Designing a minibinder against a DUF1877 domain-containing protein

Target sequence: MPLTQQFARVSPEYLDHCRDSALDSPGAAPGWHPPAEDLLDAKWAVWGLVRYCRATGADAHVIALLDRAISGDPGGDVGFLDHDEVYDGFDAPPQLLAPAAVAEIAHALDAVDLDGLLADLPTNTLDAAAGCGFDGGFDGDVRSHLVEHFASMREFYGEAARRGQCVVVWTD

Starting binder sequence: EKLLEVLMNPRFQKILEKARKEFGEEDYKKFFASVVKRAEEENLTEDELYKETLFLYSQVKAMVEREKAR

Modelled complex:
Amino acid sequence: MPLTQQFARVSPEYLDHCRDSALDSPGAAPGWHPPAEDLLDAKWAVWGLVRYCRATGADAHVIALLDRAISGDPGGDVGFLDHDEVYDGFDAPPQLLAPAAVAEIAHALDAVDLDGLLADLPTNTLDAAAGCGFDGGFDGDVRSHLVEHFASMREFYGEAARRGQCVVVWTD
Amino acid sequence: EKLLEVLMNPRFQKILEKARKEFGEEDYKKFFASVVKRAEEENLTEDELYKETLFLYSQVKAMVEREKAR
């Protein structure tokens, strides 16, 4: 399986329990096992969207929003998540968005005009894929791929915000 | 020269080493050339370049894995 963008929505209390488990466990194991419905695999769709938006000169606020959503905030206390239970250890450790950041992102994602951002996306699959950085081929419709995964991420953040949850992001 | 100094950062080295191990010589050369091209064309911050490097790595990895599974 190729490396893809992963998200988990979890309560601050869940993270506190993981942190305690890592401190108490000989292998520093956080006991990380979020329910499947609180996980999202967005492939590289949003990364492709960010690349496309940069290349076409989209609003910098939209680019920054999308980038924050896939990268998390700097400086979080996330060391306890740097463990084989959470991810494959290849990329940088998982990053965190606190509930306030999640609420900000969720609100801002609702305002994104995705159809407007993609107005000039080529209808030819090869050209569209190239514009998003999906080099080496793309199976299926690029626009649908971007729309579907953006919508999933928006809904994911919306639910996390309604629940007062954190979001943890990593690639795996 | 500036790019080479940035790429010496351990986080970039980790990706480059994995790519060397996993990709054939031709695929690695194309991957690295793409990283250089992105860096030169976009005037990216170090963090932005890192994300692009990871993205390019993931796309080439997916291609290589599809070819192996064939």

All structures and outcomes described here are computed predictions, and none has been measured.

1. What does Phe55Lys, in the binder's fourth helix, do to binding? Result: the variant is predicted to bind much more weakly. Phe55 lies among the target's Trp44, Trp47, Gly48, Arg51, Gly133 and Phe134, whereas the lysine variant cannot be placed reliably on the target. This largely aromatic pocket probably disfavors a buried charge. The starting design remains the parent sequence.

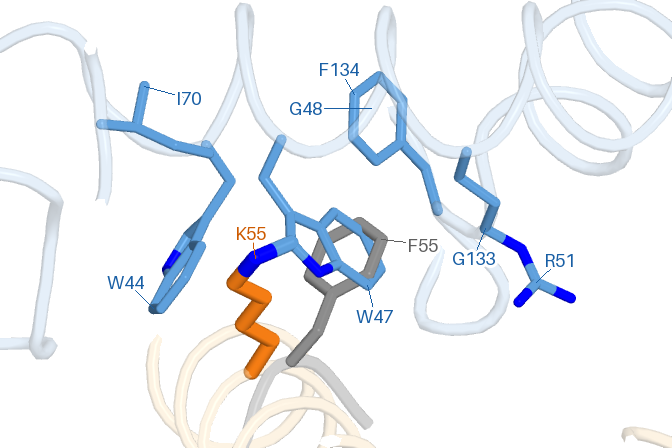
Phe55Lys, with the old side chain in gray, the new one in orange and target residues, including Trp44, Trp47 and Phe134, in blue. Throughout, dashed lines are the polar contacts of just the one model drawn; the text follows the consensus of the predictions, so the two can differ.

2. How does Arg38Tyr, in the third helix, compare? Result: predicted binding is essentially unchanged. Arg38 sits close to the target's Arg51, another positive charge, and tyrosine replaces that pairing with a hydrogen bond. Elsewhere, binder Glu52 gains a salt bridge to target Arg54, while binder Leu54 leaves target Phe90. Gains and losses may cancel, and the change is not kept.

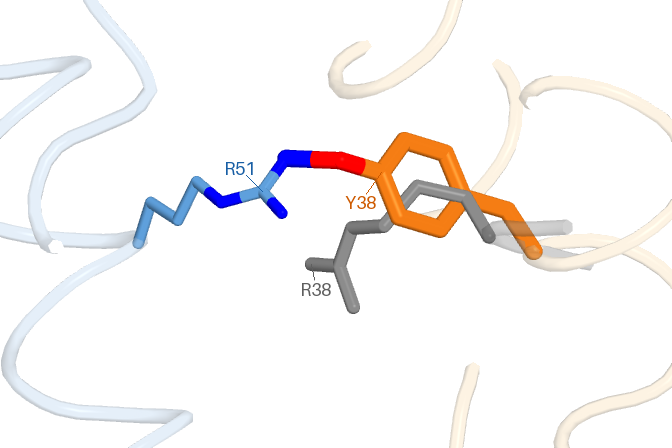
Arg38Tyr beside the target's Arg51.

3. What follows from Ser58Trp, in the fourth helix? Result: a weaker binder is expected. The small serine touches the target's Trp44 and hydrogen-bonds to it. With tryptophan, no dependable binding arrangement emerges, perhaps because there is too little room for its double ring. Ser58 stays.

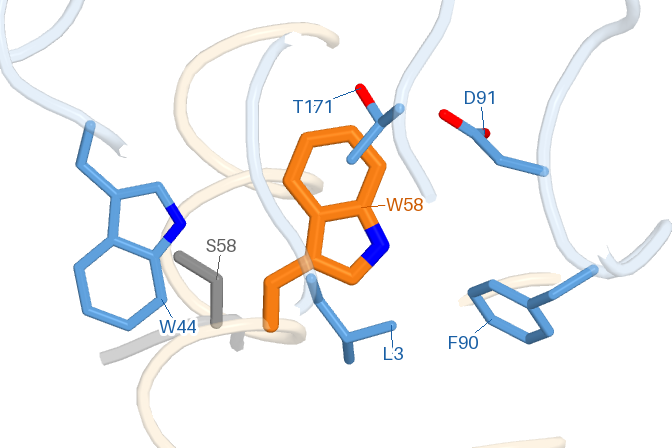
Ser58Trp with the target's Leu3, Trp44, Phe90 and Asp91.

4. How does the binder fare with Phe55Met? Result: it is predicted to bind much more tightly. Methionine keeps the contacts with the target's Trp44, Trp47 and Phe134 and gives up those with Gly48, Arg51 and Gly133. A flexible, nonpolar chain may fit between the aromatic residues better than a rigid ring. Nearby, binder Lys51 trades target Asp67 and Ser71 for a salt bridge to Asp91. This variant becomes the parent sequence.

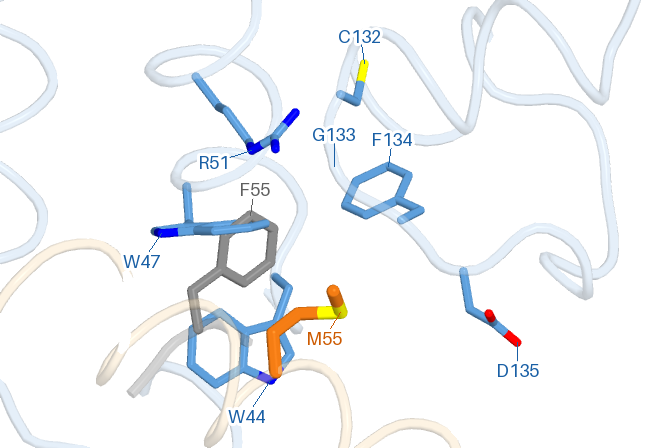
Phe55Met among the target's Trp44, Trp47, Arg51 and Phe134.

5. What is the effect of Ser58Met/Glu65Ile, both in the fourth helix? Result: the pair is expected to make a much weaker binder. Ser58 hydrogen-bonds to the target's Trp44 and Leu3 backbone, and Glu65 to the target's Met1 backbone. The nonpolar replacements are ill suited to such bonds, but the variant's placement is uncertain and neither change can be blamed alone. Both are dropped.

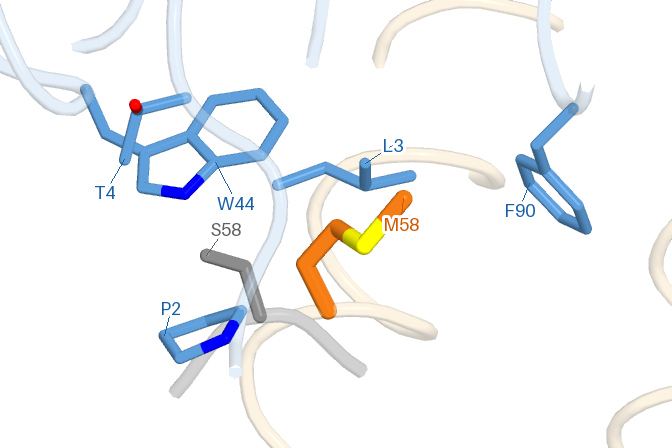
Ser58Met with the target's Pro2, Leu3 and Trp44.

6. Does Glu48His, early in the fourth helix, alter binding? Result: the variant is predicted to bind more weakly. Glu48 has no consistent partner, while histidine rests against the target's Arg54 and hydrogen-bonds to it. Salt bridges shift elsewhere, and binder Gln59 loses its hold on target Asp135. These mixed contacts do not clearly explain the outcome. Glu48 is retained.

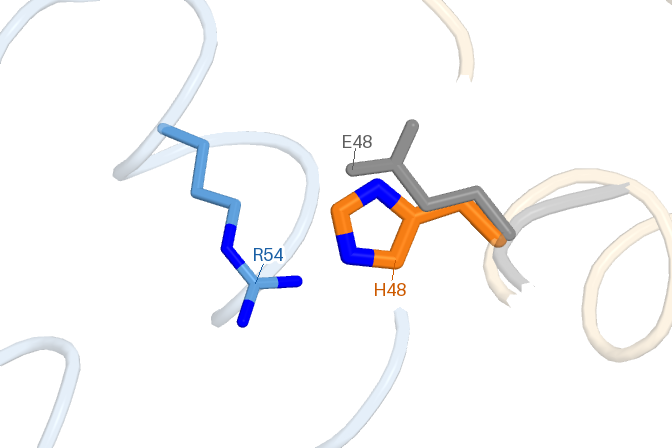
Glu48His next to the target's Arg54.

7. What happens with Lys51Leu, one turn along the same helix? Result: much weaker binding is predicted. Lysine lies against the target's Trp44 and forms a salt bridge with its Asp91. Leucine touches only target Trp47, and binder Leu54 and Met55 both lose contact with target Trp44. The position seems to need lysine's long chain and charged tip. The parent sequence stands.

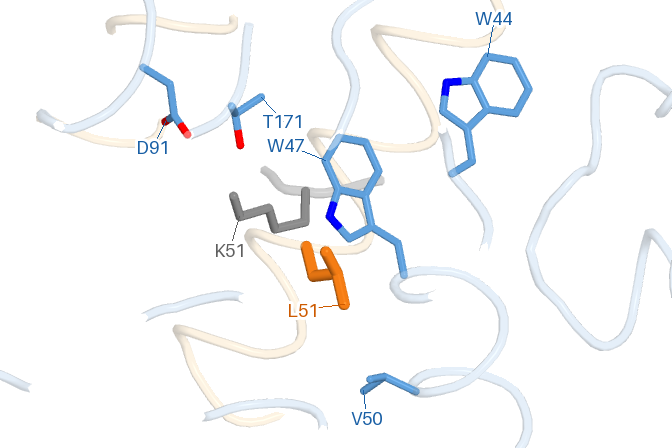
Lys51Leu with the target's Trp44, Trp47 and Asp91.

8. What comes of Arg38Phe/Glu52Asp, spanning the third and fourth helices? Result: this is expected to be a stronger binder. Phe38 removes a positive charge near the target's Arg51 and settles against that residue, Gly133 and Asp135. The shorter Asp52 preserves the salt bridge to target Arg51 and adds a hydrogen bond to target Trp47. Together they plausibly suit the arginine better, though this trial cannot divide the credit. Both changes enter the parent sequence.

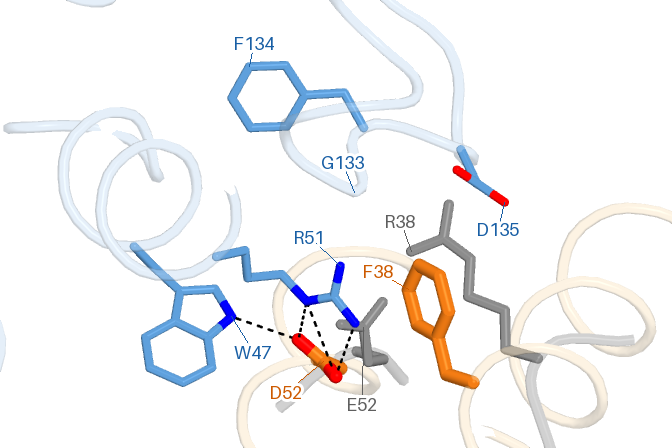
Arg38Phe/Glu52Asp with the target's Trp47, Arg51, Gly133 and Asp135.

9. How does Leu54Phe, midway along the fourth helix, perform? Result: the variant is predicted to bind much more weakly. Leucine contacts the target's Trp44, while phenylalanine instead meets its Leu3, Phe90, Asp91 and Thr171. Binder Phe38 also parts from target Gly133 and Asp135, so the larger ring may win its own contacts by displacing the binder. Leu54 stays.

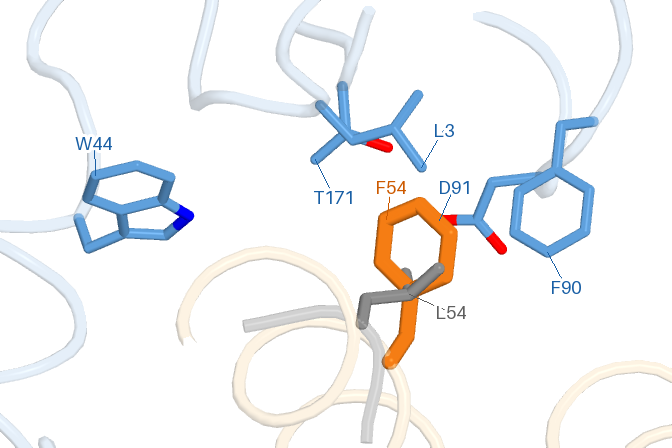
Leu54Phe among the target's Leu3, Trp44, Phe90, Asp91 and Thr171.

10. What does Ile15Val, in the second helix, bring? Result: tighter binding is predicted. Both side chains touch the target's Phe90, so the local contact offers no explanation. Removing one carbon may let the helices settle differently, since binder Lys51 now reaches target Ile70, and binder Tyr57 and Ser58 reach target Pro2. Val15 is carried forward.

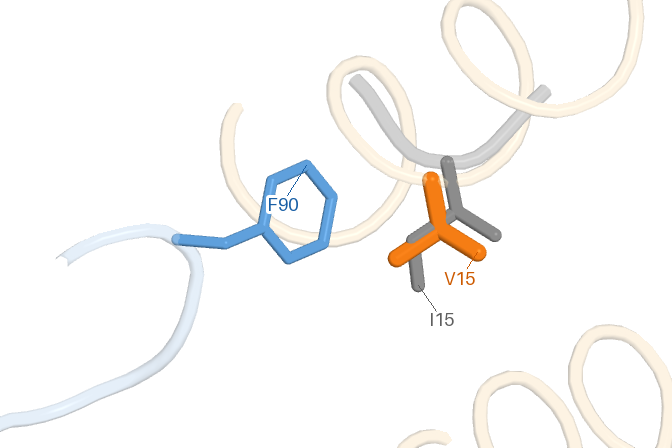
Ile15Val beside the target's Phe90.

11. Does Tyr50Phe, in the fourth helix, make a difference? Result: the variant is expected to be a weaker binder. The ring still leans on the target's Asp91, but without the hydroxyl its hydrogen bond to that residue is gone, which is a likely cause. Binder Tyr57 and Ser58 also lose target Pro2. Tyr50 is retained.

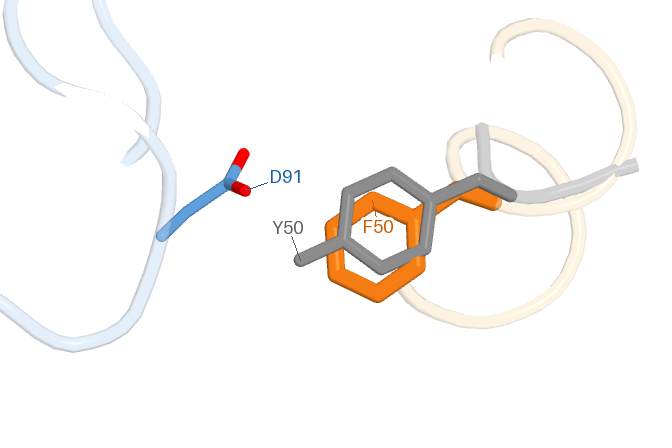
Tyr50Phe next to the target's Asp91.

12. How does binding respond to Asp52Trp/Val60Met, both in the fourth helix? Result: it is predicted to be much weaker. Tryptophan touches the target's Trp47 and Arg51 but makes neither aspartate's hydrogen bond nor its salt bridge. Met60 loses valine's contact and backbone hydrogen bond with target Gly136. Either loss could matter, and neither change is kept.

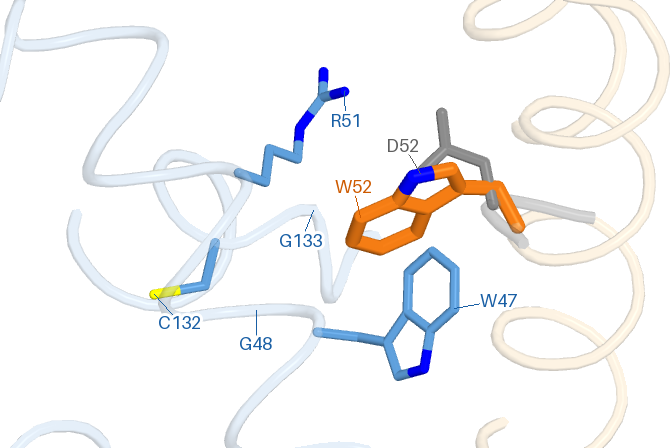
Asp52Trp with the target's Trp47, Arg51 and Gly133.

13. What is the outcome of Phe38Ile/Asp52Pro? Result: the variant is predicted to bind more weakly. Of phenylalanine's target partners, isoleucine keeps only Asp135. Proline touches target Trp47 without the hydrogen bond, and it may strain the helix. Neither position now engages target Arg51, a plausible cost that cannot be assigned to one change. The parent sequence is unchanged.

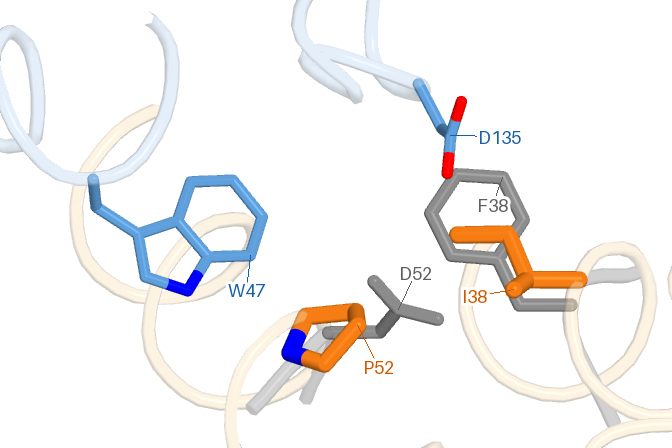
Phe38Ile/Asp52Pro near the target's Trp47 and Asp135, with the old binder overlaid on the new pose.

14. How does Leu56Met, in the fourth helix, compare with the parent sequence? Result: a weaker binder is expected. Both residues lie against the target's Asp135. The cost may be indirect: although binder Ser34 and Lys37 gain contacts with that aspartate, binder Lys51 loses target Ile70 and binder Gln59 loses target Gly136. Leu56 stays.

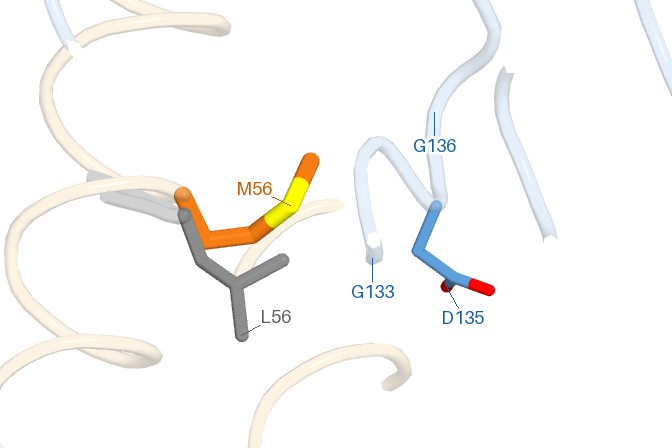
Leu56Met with the target's Gly133, Asp135 and Gly136.

15. What does Met55Ile do? Result: the variant is predicted to bind much more weakly. In the parent sequence, methionine spans the target's Trp44, Trp47, Gly133 and Phe134, while isoleucine meets only the two tryptophans. Being shorter and branched near the backbone, it probably cannot reach across the pocket, so nonpolar character alone seems insufficient. Met55 is retained.

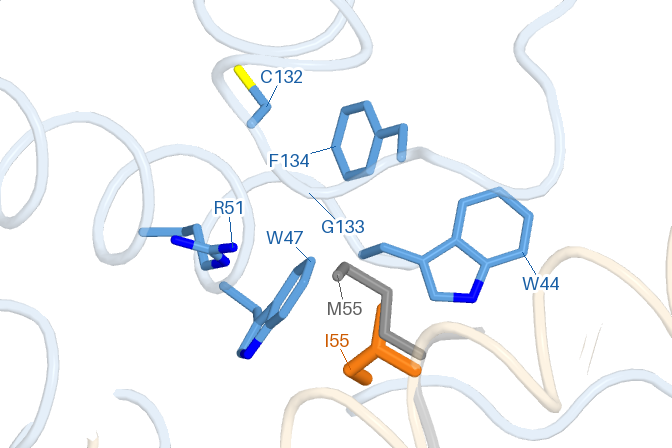
Met55Ile among the target's Trp44, Trp47, Gly133 and Phe134.

16. What happens when Asp52Glu restores the starting residue? Result: much weaker binding is predicted. Aspartate bonds to both Trp47 and Arg51 of the target, and the glutamate variant yields no trustworthy model of the complex. The charge is the same, so length probably matters. Glutamate does reach target Arg51 in earlier designs, which suggests that this preference depends on the surrounding binder residues. Asp52 stays.

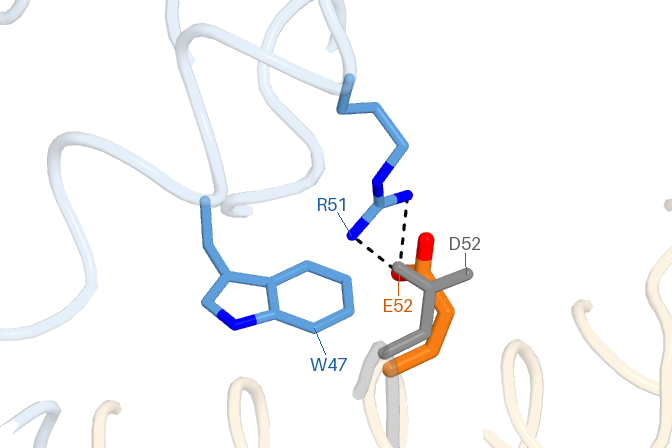
Asp52Glu beside the target's Trp47 and Arg51.

The best design carries Ile15Val/Arg38Phe/Glu52Asp/Phe55Met. It is predicted to bind much more tightly than the starting design, and its interface is modelled with confidence.

Final binder sequence: EKLLEVLMNPRFQKVLEKARKEFGEEDYKKFFASVVKFAEEENLTEDELYKDTLMLYSQVKAMVEREKAR

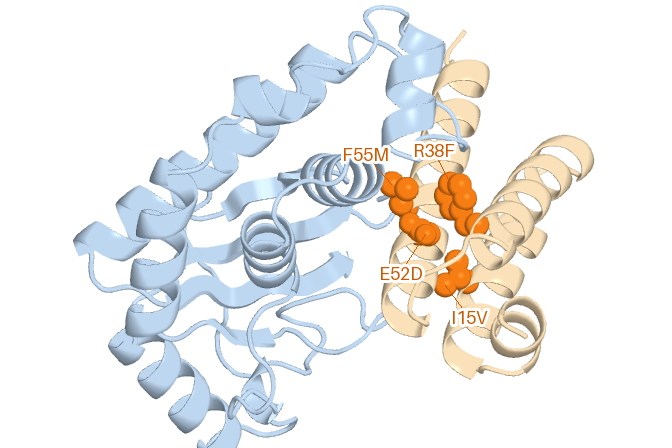
The whole final complex, with the target in pale blue, the binder in pale orange and the side chains that differ from the start as orange spheres.

The predictions favor an interface carried by the binder's fourth helix, with a flexible, nonpolar Met55 among the target's Trp44, Trp47 and Phe134. Around it, they favor specific polar partners: a short, acidic Asp52 for target Trp47 and Arg51, a long, positive Lys51 for target Asp67 or Asp91, and the Tyr50 hydroxyl for target Asp91. Leucine is preferred at binder positions 54 and 56, and a small, hydrogen-bonding serine at 58. From the other helices, a compact Val15 suits target Phe90, and Phe38, in combination with Asp52, suits target Arg51.

In the binder, the predictions argue against lysine or isoleucine at 55, bulkier residues at 54 and 58, a longer acid at 52, and loss of the polar groups at 50 to 52. They also caution against judging a side chain by its own new contacts, which can come at the expense of the fit elsewhere.